Shaping a minibinder against an anti-sigma factor antagonist

A histidine on a loop is the only aromatic residue in the binding site of this target, an anti-sigma factor antagonist from Eubacteriales. The rest of the site is mostly helical, mixing small and hydrophobic side chains with many arginines.

The target sequence, which may be one domain of the protein, is MLITADYSAGRLTIHLEGELDHHSARRGMADIERLLDEYMPRDAILDMSALTFMDSAGIALILRTERRMRRAGGRASVENPAQQPLRVLDAAGIDRMIPVRGGLRT

The starting design, a 72-residue minibinder with two helices joined by an aspartate-rich loop, is SSSERRLRRLYKFLARALRRLINYFYDDDDDDDDDYDYFADDNEDFSRALARLGRYLERFLREWDEYVRENQ

Every structure here is computed, and each mutant's effect is inferred from a predicted complex, with nothing measured. Substitutions are always in the binder, and each mutant is built on the current lead, the best design so far.

For Asp31Tyr with Leu57Ser, the predicted result is a large loss of binding relative to the starting design. Asp31 in the binder's loop forms a salt bridge with target Arg71, while Leu57 in its second helix rests against target Ser56, Ile59 and Val88. The mutant cannot be placed reliably on the target. It gives up both a charge and a hydrophobic side chain, and either could be responsible.

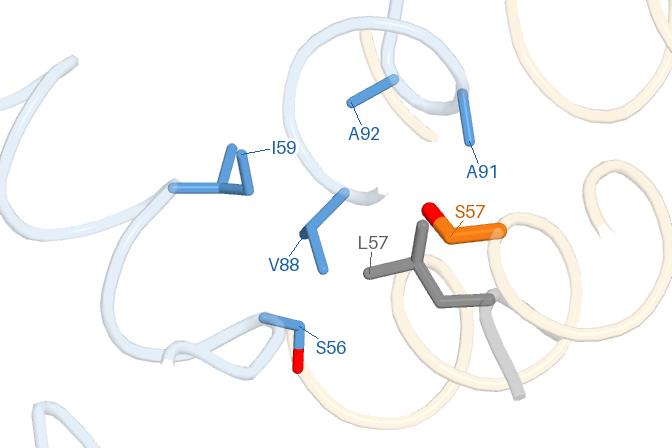
Leu57Ser near target Ser56, Ile59 and Val88, with the old side chain gray, the new one orange and target residues blue. In every panel, a dashed line is a polar contact in that particular model; a bond that most other predictions lack is treated as absent in the text.

With Leu21Gln and Asp65Glu, the binder is expected to bind far less avidly. Leu21, in the first helix, lies against target Ala60, and Asp65, in the second, pairs with target Arg87. No dependable pose emerges. Glutamate keeps the charge, so a polar glutamine on a nonpolar surface is the likelier suspect, though the two are not separated.

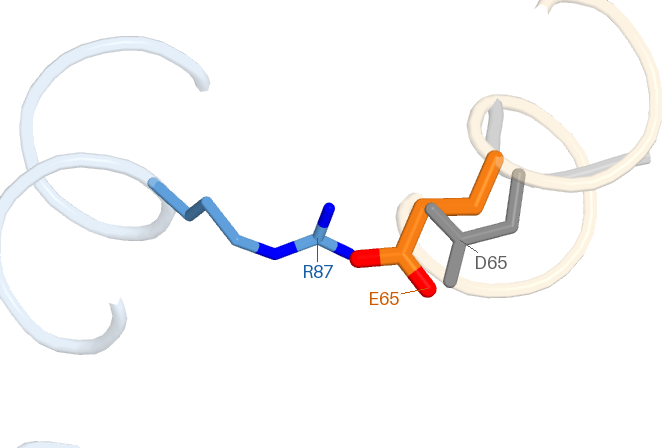
Asp65Glu beside target Arg87, with the mutant laid onto the earlier pose.

Relative to the current lead, Phe46Trp with Leu57Phe probably binds much worse, by prediction. Phe46, in the second helix, only grazes target Ala60, while Leu57 is already fitted against the target. Both side chains grow and the modelled placement becomes uncertain, perhaps through crowding.

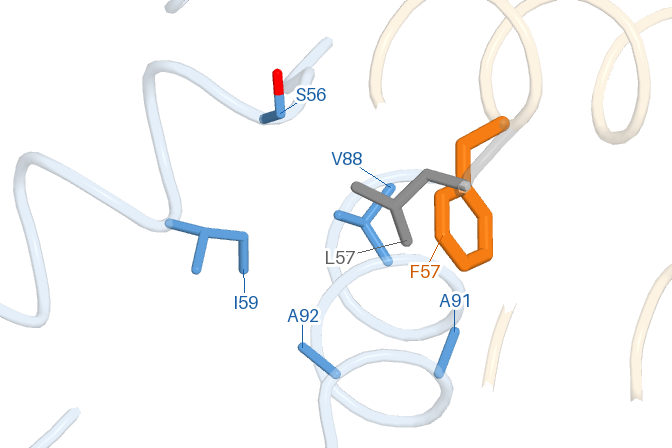
Leu57Phe near target Ser56, Ile59 and Val88.

The mutant combining Ser3Ala, Ile22Val and Gly54Asp is predicted to bind more tightly, and becomes the current lead. Position 3 has no regular contact either way, and Val22 keeps the isoleucine's contact with target Met97. In the second helix, Gly54 hardly reaches target Ser56, whereas Asp54 hydrogen bonds to its side chain and backbone. These bonds plausibly outweigh the like charge of neighboring target Asp55, though no substitution is tested alone. Binder Leu21 also gains contact with target Leu63, while binder Tyr26 loses target Met97.

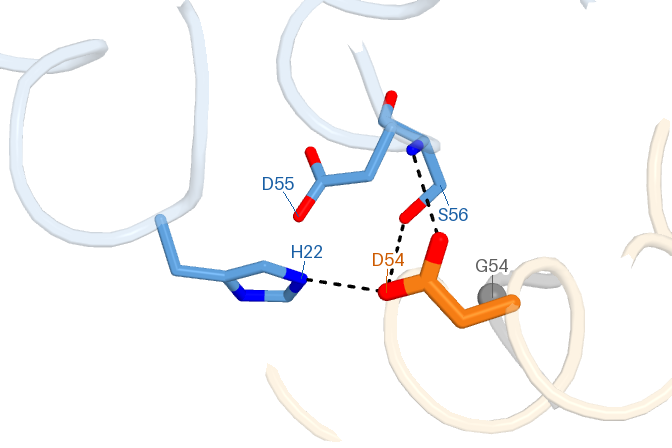
Gly54Asp beside target His22, Asp55 and Ser56.

Predicted binding strength for Asp34Asn with Asp65Val seems far lower than for the current lead. Loop residue Asp34 has a backbone hydrogen bond to target Arg64, and Asp65 forms a salt bridge with target Arg87. The mutant finds no trustworthy pose. Removing two negative charges may be costly against such a basic surface.

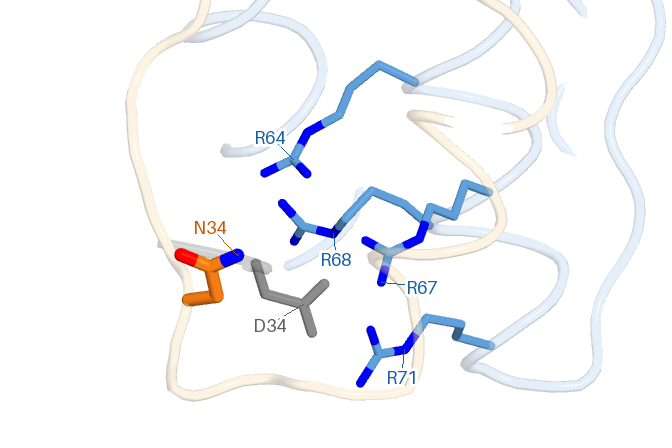
Asp34Asn near target Arg64, Arg67 and Arg71, with the mutant laid onto the earlier pose.

Computed binding by Leu21Phe trails the current lead by a wide margin. The leucine nestles against target Ala60 and Leu63, and with phenylalanine the complex is no longer convincingly modelled. This substitution stands alone, so hydrophobicity is evidently not enough. Together with the earlier glutamine, it suggests a position that needs both nonpolar character and leucine's shape.

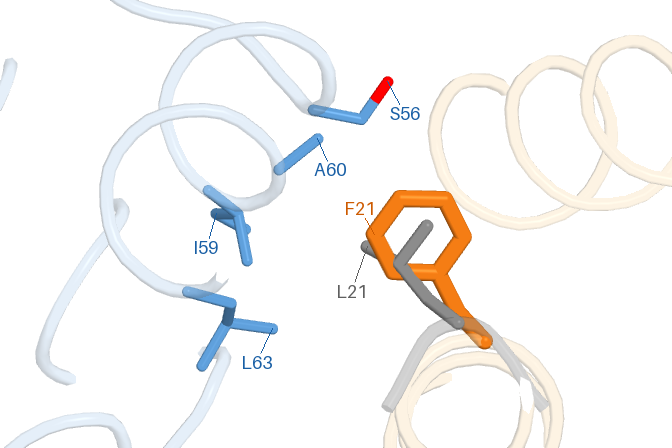
Leu21Phe among target Ile59, Ala60 and Leu63.

For Leu18Tyr with Asp32Gln, the prediction is a gain in binding, and both substitutions are carried forward. Leu18, in the first helix, contacts target Ala92, but the tyrosine extends to target Ile59 and Met97 as well. Gln32 brushes target Arg71, where the aspartate had no lasting contact, and binder Tyr26 regains target Met97. A ring covering more hydrophobic surface is an appealing explanation, although the pair shares the credit.

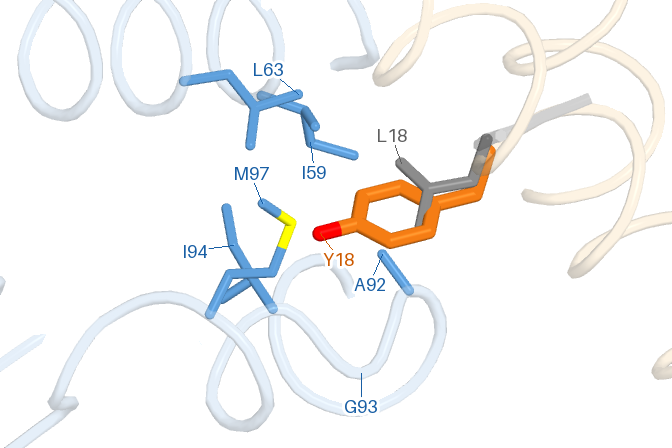
Leu18Tyr near target Ile59, Ala92 and Met97.

With Gln32Glu and Leu50Gln, the modelled binder may well bind much less avidly. Gln32 is peripheral, whereas Leu50 in the second helix sits against target His22, Ser56 and Ala57 and makes a backbone hydrogen bond to Ser56. The mutant's pose is unresolved. Glutamate ought to suit nearby target Arg71, so suspicion falls on replacing a well-seated leucine with a polar side chain.

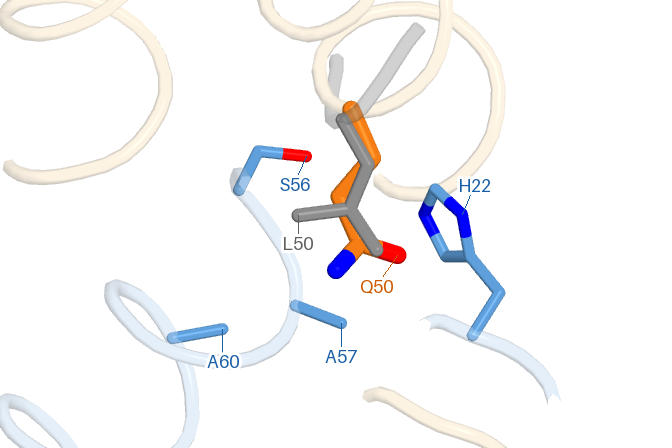
Leu50Gln beside target His22, Ser56 and Ala57.

Compared with the current lead, Asp31Ser with Tyr36Leu is predicted to bind far worse. By now Asp31 has no persistent target contact, and Tyr36 contributes a backbone hydrogen bond to target Arg64, which leucine could in principle keep. The mutant has no reliable placement, and these contacts do not explain why.

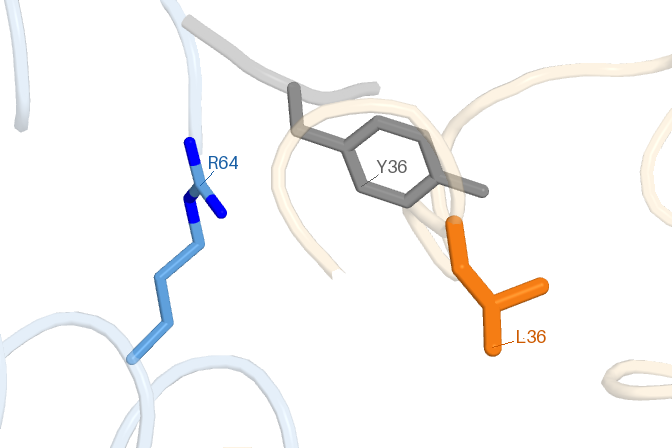
Tyr36Leu near target Arg64, with the mutant laid onto the earlier pose.

Tyr38Leu on its own is predicted to bind much more loosely. The loop tyrosine lies against target Arg64, and the leucine version yields no credible pose. Aromatic rings can stack favorably on arginine, and this particular design may depend on that support.

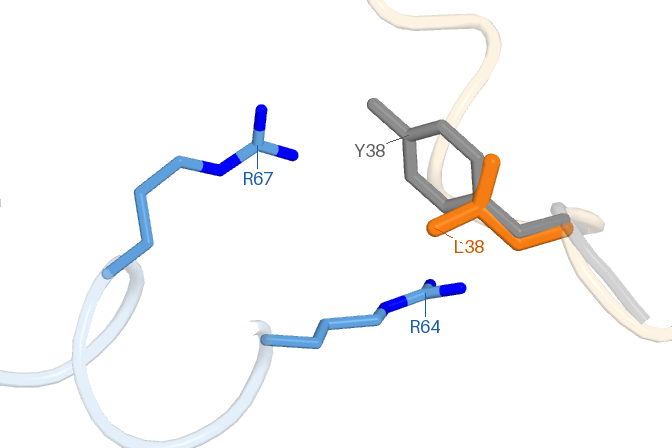
Tyr38Leu near target Arg64 and Arg67.

Computed binding strength for Phe25Val seems higher, making it the current lead. Phe25, in the first helix, contacts target Ala60, Leu63 and Arg64. Valine lets go of Ala60 but keeps the others, along with a backbone hydrogen bond to target Arg67, and binder Phe46 now settles against Ala60. The smaller side chain may let its neighbors sit better on the target.

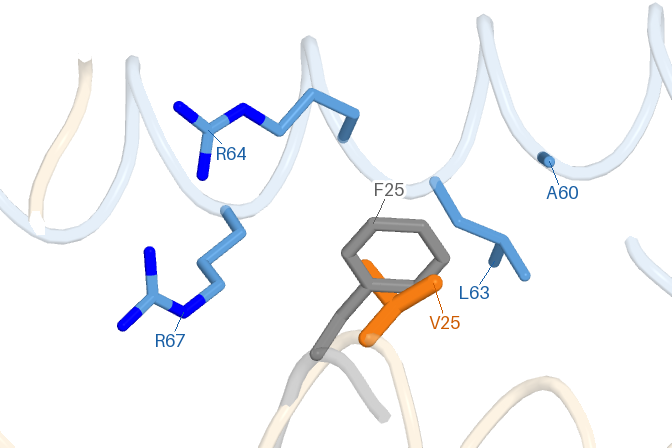
Phe25Val among target Ala60, Leu63, Arg64 and Arg67.

Predicted binding by the Val25Phe, Tyr38Ser and Leu57Thr mutant falls far short of the current lead, with no well-defined pose. It restores the less favorable ring at position 25, removes the tyrosine lying on target Arg64, and puts a small polar residue where leucine meets target Val88. Any of these could contribute.

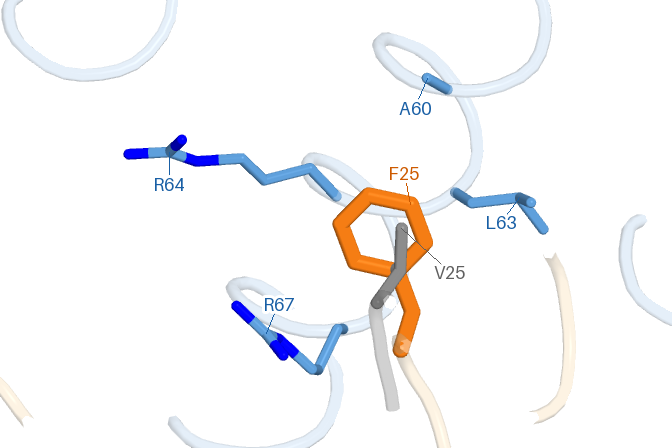
Val25Phe among target Ala60, Leu63, Arg64 and Arg67.

For Tyr11Glu, Asp34Asn and Asp35Pro together, the computed result is a large loss. Tyr11, in the first helix, hydrogen bonds to target Arg96, Asp34 has its backbone bond to target Arg64, and Asp35 skims that same arginine. None of the replacements holds a contact. Binder Tyr18 gains target Ser56 and Ala91, and binder Asp41 replaces Asp37 in pairing with target Arg26. But binder Leu14 leaves target Ala91, and binder Tyr26 loses its bond to the backbone of target Leu63. The interface seems to shift, possibly because the loop is stiffer and less acidic.

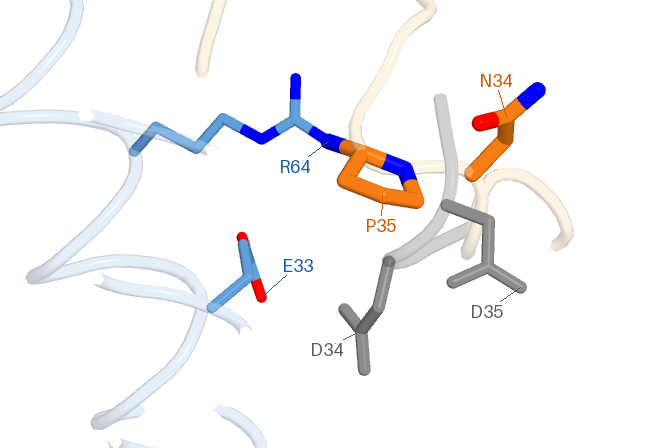
Asp34Asn and Asp35Pro near target Glu33 and Arg64, with the old binder laid onto the new pose.

With Asp30Val, the binder is expected to bind about as before, so the current lead stays. The loop aspartate only just reaches target Arg71, and valine makes no regular contact. This marginal charge appears dispensable.

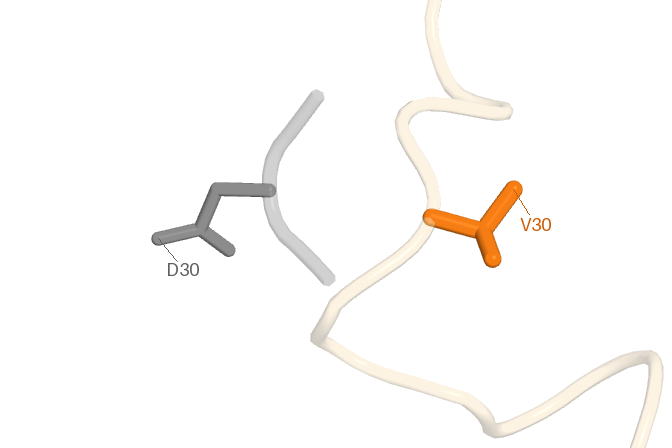
Asp30Val, with the old binder laid onto the new pose and no target residue close enough to draw.

Relative to the current lead, Tyr38Leu with Phe39Trp probably binds better in the model, and both are kept. Leu38 only grazes target Arg64, where the tyrosine lay against it. Trp39 retains the phenylalanine's contacts with target Ala25, Arg26, Met29 and Ala60, trades target Ala57 for Leu61, and adds a backbone hydrogen bond to Arg26. Elsewhere, binder Gln32 and Tyr36 gain backbone bonds to target Arg71 and Arg64 respectively, and binder Asp41 forms a salt bridge with Arg26. Since Tyr38Leu fared badly alone, the tryptophan may anchor the loop well enough to make the tyrosine unnecessary. Val25 has also arrived since then, however, and Phe39Trp is never tested alone.

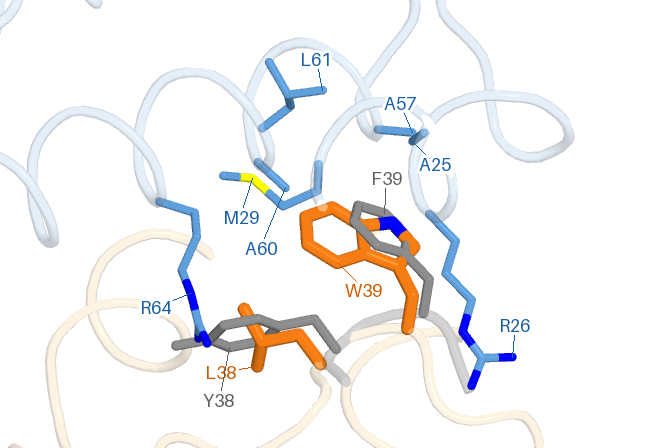
Phe39Trp and Tyr38Leu near target Ala25, Arg26, Met29, Leu61 and Arg64.

The mutant carrying Tyr11Val, Tyr26Met and Leu38Pro is predicted to bind far more loosely. Tyr26, in the first helix, hydrogen bonds to target Glu66 and the backbone of target Leu63. Methionine still touches target Leu63, Arg67 and Met97, but has no hydroxyl for those bonds and loses target Glu66 and Arg70. Val11 drops the tyrosine's faint contacts, while Pro38 rests on target Arg64. Binder Val25 and Leu57 gain contacts, but binder Leu21 and Val22 both leave target Leu63, and Val22 leaves Met97 too. Losing Tyr26 is the most plausible cause, though it is not isolated.

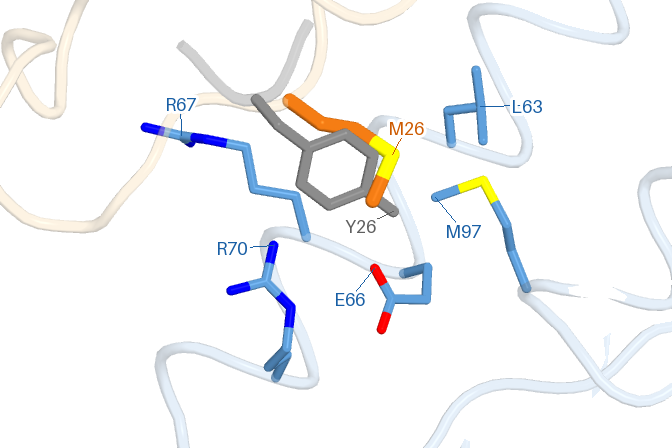
Tyr26Met among target Leu63, Glu66, Arg67, Arg70 and Met97.

Predicted binding strength for Asp28Pro with Arg52Glu seems level with the current lead, and neither is kept. Loop residue Asp28 brushes target Arg67 and the proline makes no lasting contact, while position 52 in the second helix has none before or after. Binder Trp39 loses its backbone bond to target Arg26 at no evident cost.

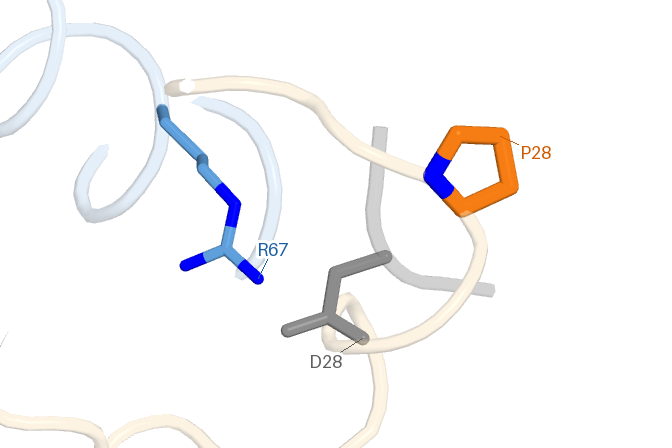
Asp28Pro near target Arg67.

The best design overall carries Ser3Ala, Leu18Tyr, Ile22Val, Phe25Val, Asp32Gln, Tyr38Leu, Phe39Trp and Gly54Asp. Its interface is confidently modelled, and it is predicted to bind far better than the start.

Its sequence is SSAERRLRRLYKFLARAYRRLVNYVYDDDDDQDDDYDLWADDNEDFSRALARLDRYLERFLREWDEYVRENQ

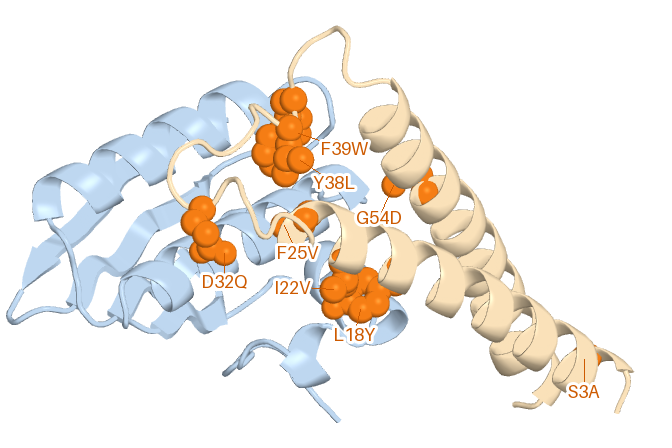
The final complex, with the target pale blue, the binder pale orange and side chains that differ from the start as orange spheres.

Against this target, the predictions favor hydrophobic side chains of carefully matched size. On the binder's first helix, that means tyrosine at 18 across target Ile59, Ala92, Ile94 and Met97, leucine at 21 against target Ala60 and Leu63, and compact valines at 22 and 25. The evidence from single substitutions is clearest at 21 and 25, where phenylalanine is best avoided. Tyrosine at 26 adds hydrogen bonds to target Leu63 and Glu66.

On the second helix, the predictions favor keeping leucines at 50 and 57, with aspartate at 54 bonding to target His22 and Ser56 and aspartate at 65 facing target Arg87. In the loop they favor tryptophan at 39 against target Ala25, Arg26, Met29 and Leu61, with aspartates at 37 and 41 pairing with Arg26. Most of these preferences come from combined substitutions or unchanged contacts, so they are less certain. Peripheral positions 28, 30 and 52 tolerate the changes tried. The modelled risks are polar replacements for the interface leucines, disturbing the loop around positions 34 to 36, and removing the ring at 38 without support elsewhere.